Target: YhcH/YjgK/YiaL family protein from Lactobacillaceae

Target sequence: MFISNKSDSTATFLSNIPALKPVFDFLKNTDLSSLELGKHDISAGIFANVQEYDTKEEKLGRWESHKKYIDFQYIISGQERIKTTSNSKLTLKDDELDKKDALYYEKYQGSTSLIELHQDDFGVFLPEDAHEACLNLDSVSHVKKAVIKIPYSLLF

Starting binder sequence: GLEGLTQTQLYRLARARVLEVRAEREAAGIEPTPEEEAEALFIISGDVEDPQWPERARAFLRRHQ

Here is the predicted structure of the unmutated complex.
């Protein structure tokens, strides 16, 4: 898992990985504020799902992870909290790998990491990095987010 | 018509209308049913990848003209 900002050294480090260069080129060369909601192909099976939503209380959150793709979640505007822990600590509730590349988990009250993402911050979640996203920080925020899906096989 | 809107336009219109209906009902002291609250949350979630999302958003807008 990586948590950074577009201007920080972790972003520079990641951008020098050849398989990830198209992701950073897309972010640099696209007018993100005007980008349409929905799917945008990038290259080599990499694509962006562009989303808008209001954040929600944790009781409405849902724990999930992915297997085929790595999540690169980039905040275009707004802010949110994401809770994360290893999926090995969670109890599987719904297997939707074939339909959505998603595993959904039961609510979890054990140890978690709490992440705040603000505009131009991003998180990279590998398949083991289960997350409960789209949560309020202090109050409801309207978020625009690019969820860039990177085939796991491009890196591993 | 609603079918001519982009996904972004449809989402923003539907979200704005959900928020207006909530404000009107709150001012009138009317609580939503569980079904109404679930539908409002689904529309505001912005899950535009769900194939049912665009049709349910349009249905909401037609019901609350």
């Amino acid at each position: 898992m990586f948590i950074s900002n577009k201007s920080d050294s972790t972003a520079t480090f990641l951008s020098n990985i050849p398989a990830l260069k198209p992701v950073f080129d897309f972010l640099k060369n696209t007018d993100l504020s005007s980008l349409e909601l929905g799917k945008h192909d990038i290259s080599a099976g990499i694509f962006a799902n562009v989303q808008e939503y209001d954040t929600k209380e944790e009781k409405l959150g849902r724990w999930e992870s992915h297997k085929k793709y790595i999540d690169f979640q980039y905040i275009i505007s707004g802010q949110e909290r994401i809770k994360t822990t290893s999926n090995s600590k969670l109890t599987l509730k719904d297997d939707e790998l074939d339909k959505k590349d998603a595993l959904y988990y039961e609510k979890y009250q054990g140890s978690t990491s709490l992440i705040e993402l603000h505009q131009d911050d991003f998180g990279v979640f590998l398949p083991e990095d289960a997350h409960e996203a789209c949560l309020n920080l202090d109050s409801v925020s309207h978020v625009k987010k690019a969820v860039i899906k990177i085939p796991y096989s491009l890196l591993f | 018509g609603l079918e001519g809107l982009t996904q972004t336009q449809l989402y923003r219109l539907a979200r704005a209308r959900v928020l207006e209906v909530r404000a009107e009902r709150e001012a009138a002291g009317i609580e939503p049913t569980p079904e109404e609250e679930a539908e409002a949350l689904f529309i505001i979630s912005g899950d535009v990848e769900d194939p049912q999302w665009p049709e349910r958003a349009r249905a909401f807008l037609r019901r609350h003209q």

Everything below, structures and outcomes alike, is computed by a structure prediction model, and none of it has been tested in the laboratory.

## Trial 1: R15F/S45N

The starting design is the first incumbent, the design each variant has to beat. Does R15F/S45N leave its binding intact?

Result: No, it is predicted to impair binding, and the incumbent stays. In the incumbent, the binder's R15, on helix 1, forms a salt bridge with the target's D54 and both hydrogen-bonds to and lies against the target's H142. S45, in a loop, only grazes the target's E52 and Y53. The model finds no reliable placement for the variant, so its new contacts can't be read. Phenylalanine has no charge to offer D54, which may contribute, but the two changes are not separated here.

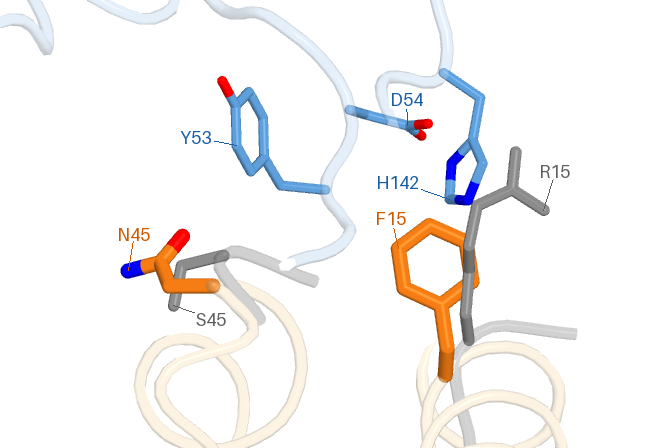
Close-up of R15F/S45N, with the old side chains in gray, the new ones in orange and the target's Y53, D54 and H142 in blue. Throughout, dashed lines are the polar contacts of just the one model drawn; the discussion ignores those that don't recur across predictions.

## Trial 2: S45K

Rate S45K as positive, negative, or null for affinity.

Result: Null, most likely, and the incumbent stays. The binder's S45 has only a marginal touch on the target's E52 and Y53. K45 keeps a faint contact with E52 and loses the one with Y53. Lysine could in principle attract the negative E52, but no salt bridge appears in the model, which fits a prediction that hardly moves.

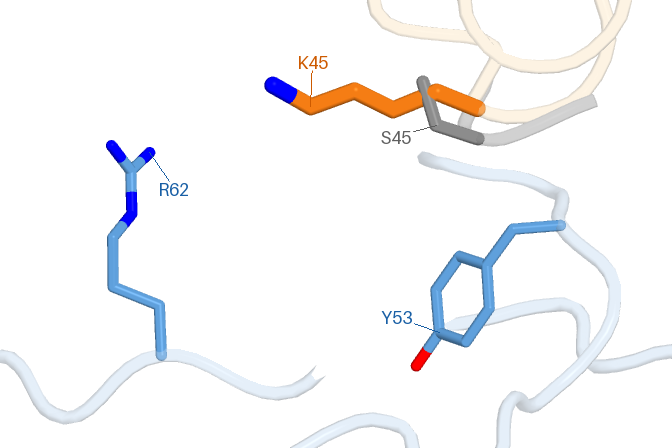
Close-up of S45K, with the target's Y53 and R62.

## Trial 3: D47R

What does D47R do to binding?

Result: It is predicted to strengthen binding, and D47R is carried forward in the new incumbent. Position 47 is in the same loop as S45, and neither the old aspartate nor the new arginine holds a lasting contact with the target. The one recorded gain is at a neighbor: the binder's E49 now hydrogen-bonds to the target's Q51. That may be part of the benefit, but the contacts don't show how a change at 47 brings it about.

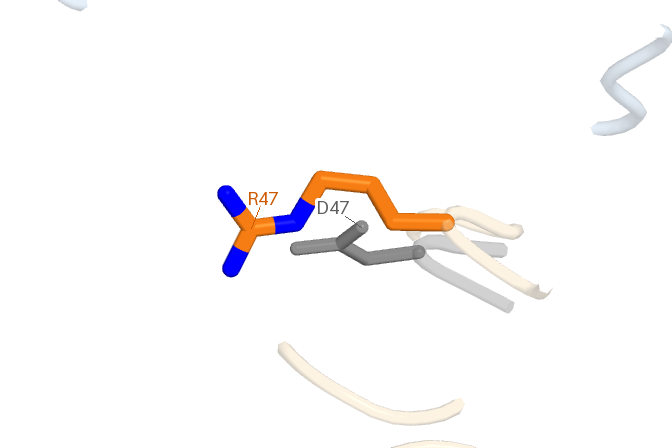
Close-up of D47R; no target residue is close enough to be drawn.

## Trial 4: T6S/L13A/E49D

Does T6S/L13A/E49D make this binder stickier to the target?

Result: No, less sticky, by prediction, and the incumbent stays. In the loop before helix 1, S6 keeps the hydrogen bond to the target's E36 but loses T6's packing against it. On helix 1, position 13 has no lasting target contact before or after. In the second loop, E49 rests on the target's N49 and hydrogen-bonds to Q51, while D49 just grazes both. Aspartate is shorter than glutamate, which may explain that loss, though the drop can't be assigned to any one of the three changes.

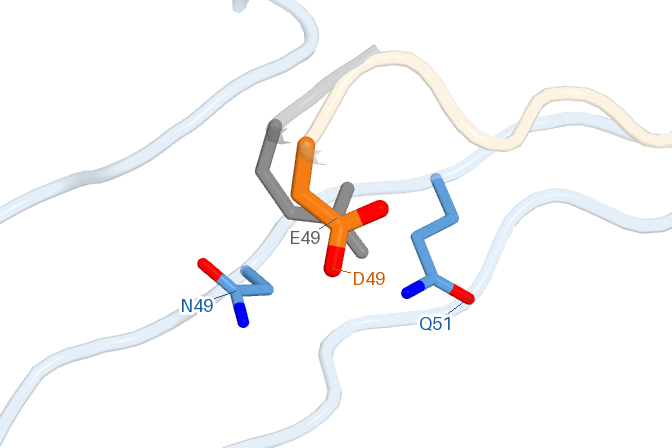
Close-up of E49D, with the target's N49 and Q51.

## Trial 5: R15K

If it isn't too much trouble, could you let me know whether R15K is likely to hurt the interaction with the target?

Result: No, the interaction probably stays the same, and the incumbent is kept. R15 pairs with the target's D54 and lies against H142. K15 gives up the H142 contact but holds the salt bridge. Both side chains are long and positively charged, so the likely reading is that the charge opposite D54 matters more here than the exact group carrying it.

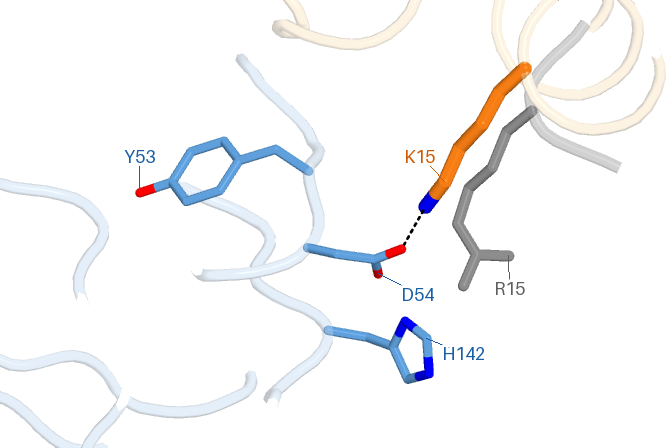
Close-up of R15K, with the target's Y53, D54 and H142.

## Trial 6: Y11R/E49Y

Does Y11R/E49Y leave binding intact?

Result: No, it is predicted to impair binding severely, and the incumbent stays. On helix 1, the binder's Y11 is in contact with the target's L37, E52 and H142, and its side chain hydrogen-bonds to the backbone of E52. In the loop, E49 sits against the target's N49 and bonds to Q51. The model can't place the variant with confidence, so there are no new contacts to compare. Arginine lacks the aromatic ring that meets L37 and H142, a plausible part of the loss, but E49Y changes at the same time.

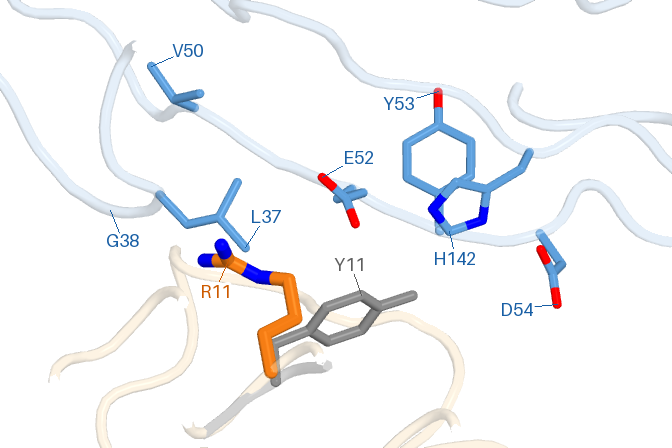
Close-up of Y11R, with the variant laid onto the earlier design's pose and the target's L37, G38, V50, E52, Y53, D54 and H142.

## Trial 7: E49N

Rate E49N as positive, negative, or null for affinity.

Result: Negative, most likely, and the incumbent stays. This variant changes position 49 alone. N49 of the binder loses the hydrogen bond to the target's Q51, and in exchange bonds to the target's own N49 and rests on G38. Meanwhile the binder's R47 ends up near the target's K100, positive beside positive. The new contacts evidently don't make up for what is lost, and that repulsion may be one reason.

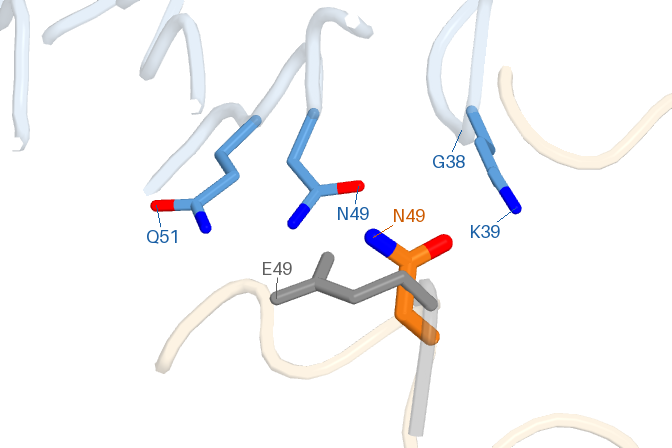
Close-up of E49N, with the target's G38, K39, N49 and Q51.

## Trial 8: Y11W/R15K

What does Y11W/R15K do to binding?

Result: It is predicted to weaken binding greatly, and the incumbent stays. Y11 touches the target's L37, E52 and H142 and bonds to the backbone of E52; R15 pairs with D54 and lies against H142. No trustworthy pose emerges for the variant. R15K alone left the prediction about level in this same incumbent, so suspicion falls mainly on Y11W. Tryptophan is aromatic too, but larger and without tyrosine's hydroxyl, so it may not fit the same place.

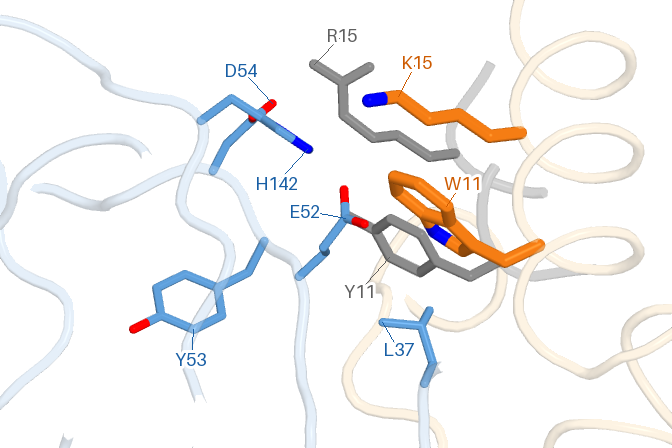
Close-up of Y11W/R15K, with the target's L37, E52, Y53, D54 and H142.

## Trial 9: T8S/R15F

Does T8S/R15F make this binder stickier to the target?

Result: No, far less sticky, by prediction, and the incumbent stays. At the start of helix 1, the binder's T8 hydrogen-bonds to the target's E36 through both its backbone and its side chain, bonds to the backbone of L37, and rests on L37. R15 holds the salt bridge with D54. The variant's pose is too uncertain to read. Serine keeps threonine's hydroxyl, whereas phenylalanine drops arginine's charge, so R15F looks the more disruptive of the two, but this pairing can't prove it.

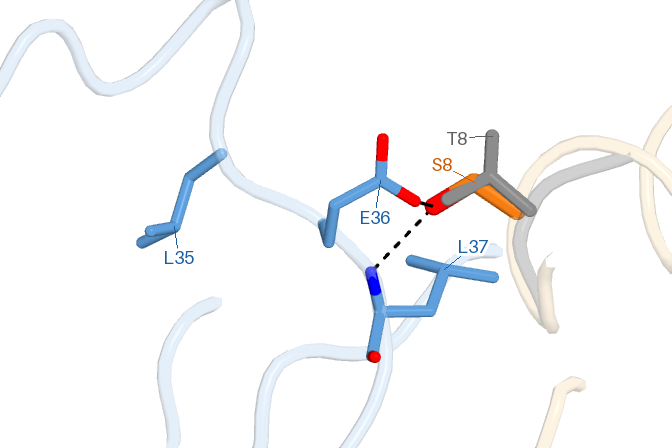
Close-up of T8S, with the target's L35, E36 and L37.

## Trial 10: R12E

If it isn't too much trouble, could you let me know whether R12E is likely to hurt the interaction with the target?

Result: Yes, it likely hurts it badly, and the incumbent stays. R12, on helix 1, forms a salt bridge with the target's E52, even with the positive K144 nearby. E12 keeps no lasting contact. Two hydrogen bonds appear elsewhere, from the backbone of the binder's Q7 to the target's E36 and from Y11 to the backbone of Y53, yet they don't rescue the prediction. The likely reason is charge: glutamate would repel E52 where arginine attracts it.

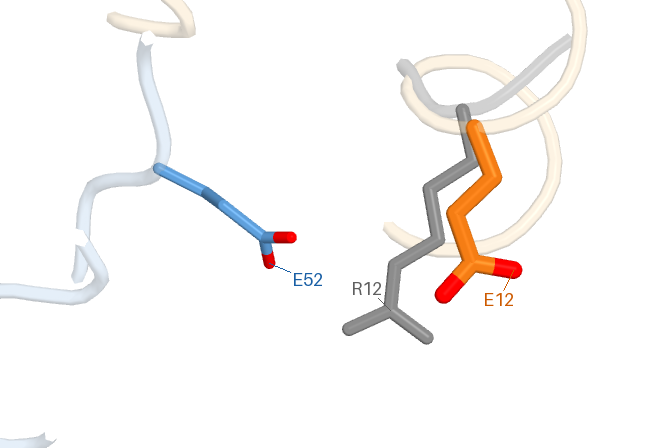
Close-up of R12E, with the target's E52.

## Trial 11: R12K/S45R/E49Q

Does R12K/S45R/E49Q leave binding intact?

Result: No, it is predicted to impair binding, and the incumbent stays. K12 loses the salt bridge to the target's E52 despite keeping the positive charge. R45 lands near the target's K56, another positive group. Q49 still rests on the target's N49 but no longer bonds to Q51. Each change has a possible cost, the lost salt bridge being the clearest, and the variant doesn't say how much each one contributes.

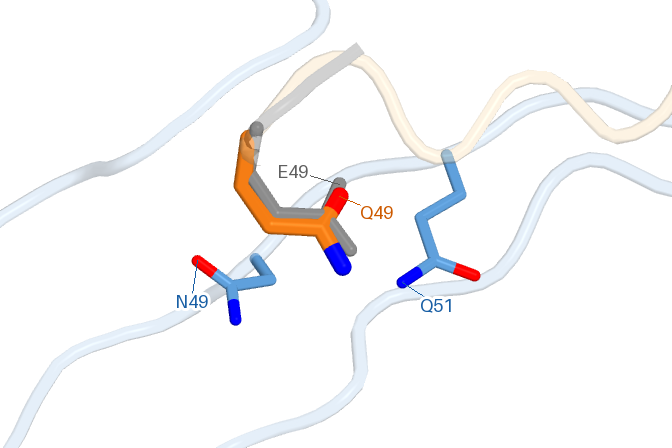
Close-up of E49Q, with the target's N49 and Q51.

## Trial 12: R12K/E49R

Rate R12K/E49R as positive, negative, or null for affinity.

Result: Negative, most likely, and by a large margin; the incumbent stays. Before the change, R12 pairs with the target's E52, and E49 contacts N49 and Q51. Afterward the model settles on no dependable pose. E49R reverses the charge in a region where the target carries K56, R62 and K100, so repulsion is a reasonable suspect, but R12K is present as well.

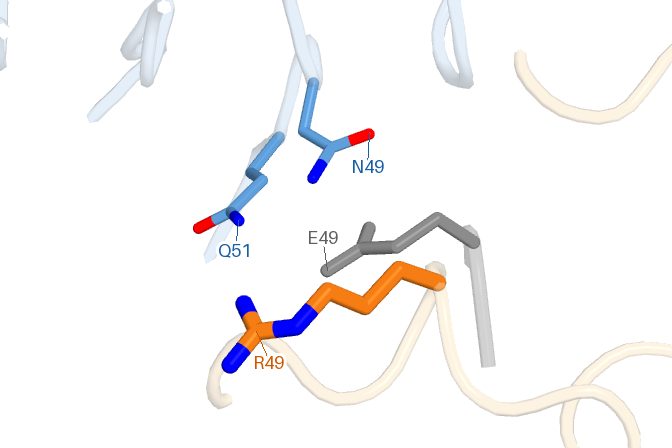
Close-up of E49R, with the target's N49 and Q51.

## Trial 13: Q7L/V48F

What does Q7L/V48F do to binding?

Result: It is predicted to strengthen binding, and both changes are carried forward in the new incumbent. On helix 1, Q7 merely brushes the target's E36 and L37, while L7 sits firmly against L37. In the loop, V48 already meets L37, and the larger F48 still does. Nearby, the backbone of the binder's G46 bonds to the backbone of E52, and R47 now rests on Q51, though close to the positive K56. The price is T6's packing on E36 and E49's contacts with N49 and Q51. More greasy surface against L37 is the likely gain, shared between two changes that aren't tested apart.

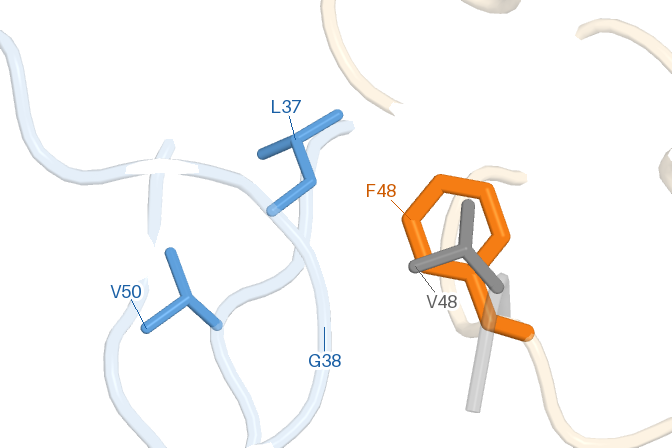
Close-up of V48F, with the target's L37, G38 and V50.

## Trial 14: L13R

Does L13R make this binder stickier to the target?

Result: No, far less sticky, by prediction, and the incumbent stays. Neither L13 nor R13 makes a lasting contact with the target, yet the loop suffers. G46 loses its backbone bond to the target's E52, and R47 loses its packing on Q51 and its salt bridge with E64, ending up near the positive R62. A greasy residue that doesn't touch the target may be supporting the binder's own fold, where a charge would be unwelcome, but the contacts don't show this directly.

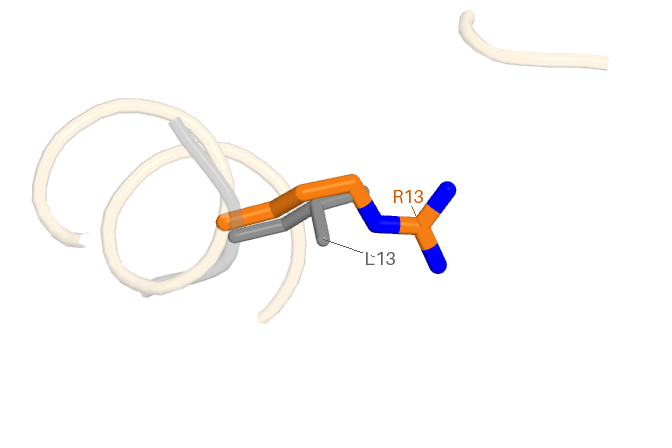
Close-up of L13R; no target residue is close enough to be drawn.

## Trial 15: L7Q/T8I/G46V

If it isn't too much trouble, could you let me know whether L7Q/T8I/G46V is likely to hurt the interaction with the target?

Result: Yes, it likely hurts it badly, and the incumbent stays. The incumbent's L7 rests on the target's L37, T8 bonds to E36 and to the backbone of L37, and G46 shares a backbone bond with E52. The variant has no pose firm enough to compare. Isoleucine has no hydroxyl, so T8's side-chain hydrogen bonds can't form, which is one likely cost among three changes made together.

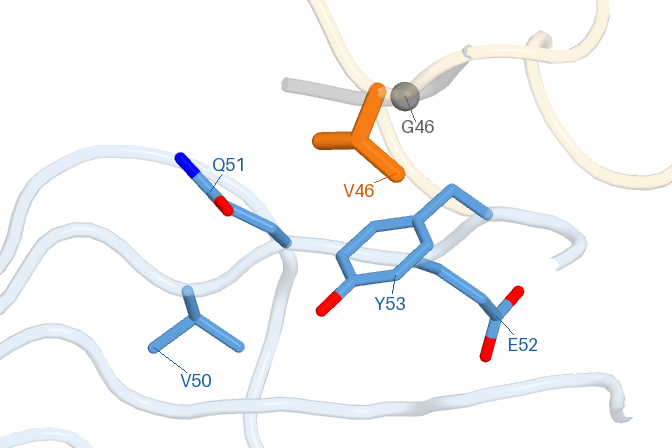
Close-up of G46V, with the variant laid onto the earlier design's pose and the target's V50, Q51, E52 and Y53.

## Trial 16: F42R

Does F42R leave binding intact?

Result: Yes, essentially untouched, by prediction, and the incumbent stays. Position 42 is on helix 2, and neither phenylalanine nor arginine makes a lasting contact with the target. Swapping a large aromatic for a charged side chain is a drastic change, but its distance from the target probably explains why the prediction stays level.

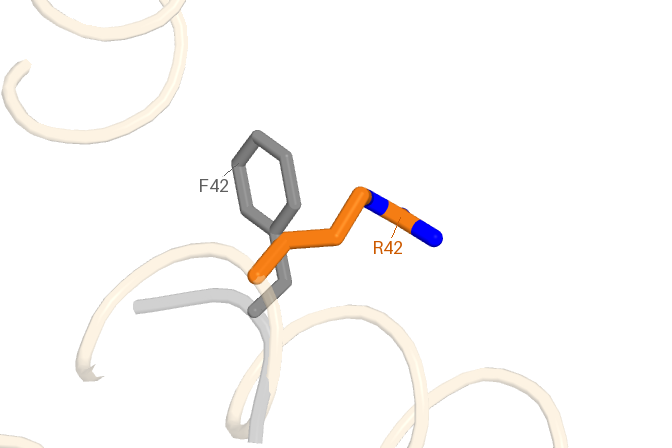
Close-up of F42R; no target residue is close enough to be drawn.

## Trial 17: G4D/I44T/S45D

Rate G4D/I44T/S45D as positive, negative, or null for affinity.

Result: Positive, most likely, and all three changes are carried forward in the new incumbent. Position 4, in the first loop, has no lasting target contact before or after. Positions 44, at helix 2, and 45, in the loop, keep the same light touches on the target's E52 and Y53, with 44 also reaching D54. The visible shift is at R47, which now rests on Y53 but sits near R62 and gives up its salt bridge with E64. These contacts don't clearly explain the gain.

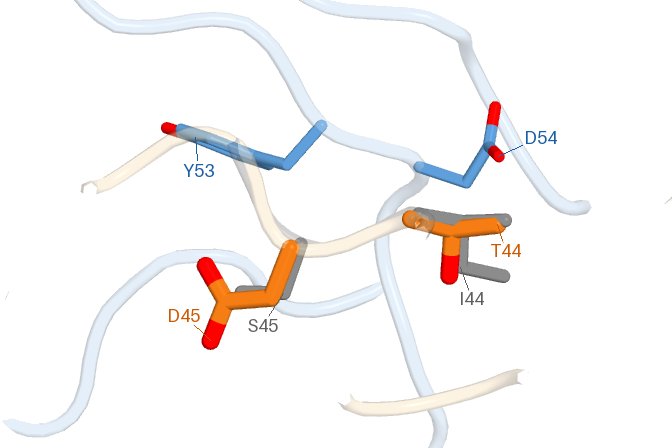
Close-up of I44T/S45D, with the target's Y53 and D54.

## The final design

The last incumbent is the overall best, predicted to bind far better than the starting design. It carries G4D, Q7L, I44T, S45D, D47R and V48F.

Final binder sequence: GLEDLTLTQLYRLARARVLEVRAEREAAGIEPTPEEEAEALFITDGRFEDPQWPERARAFLRRHQ

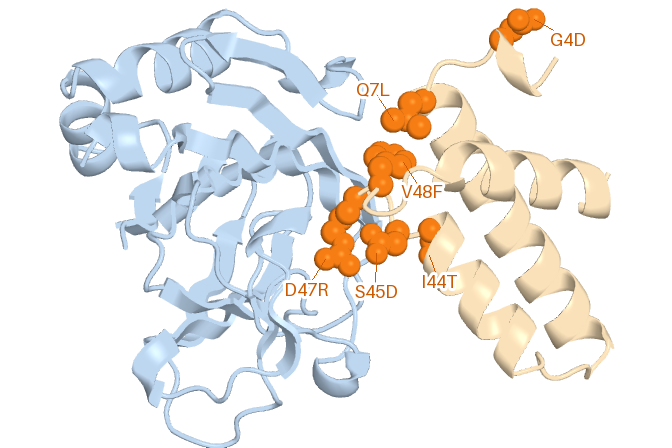
The whole final complex, with the target in pale blue, the binder in pale orange and the side chains that differ from the start as orange spheres.

## What this target wants from a binder

The predictions favor a helix 1 that brings polar, aromatic and positive side chains to the target in a set order. T8 serves E36 and L37, and both variants that replace it do far worse, though always alongside other changes. Y11 suits the spot between L37, E52 and H142; arginine and tryptophan there both accompany large losses, and tryptophan is the better isolated case. Position 12 needs a positive charge for E52, since glutamate alone is very costly, and arginine looks better than lysine, though lysine is only seen beside changes at 49. Position 15 also needs a positive charge, for D54, and there lysine serves about as well as arginine, while phenylalanine appears only in losing combinations.

L37 rewards greasy side chains, with leucine at 7 and phenylalanine at 48 favored as a pair. In the loop, arginine at 47 helps by itself. Glutamate at 49 is worth keeping: asparagine alone is worse, every other replacement appears in a losing variant, and in the final model E49 forms a salt bridge with R62. Position 45 is more forgiving, since lysine is neutral there and aspartate is part of a gain.

The things to avoid are a negative charge facing E52, a lost positive charge facing D54, and an arginine at position 13, which is harmful even without touching the target. Position 42, by contrast, appears free to vary.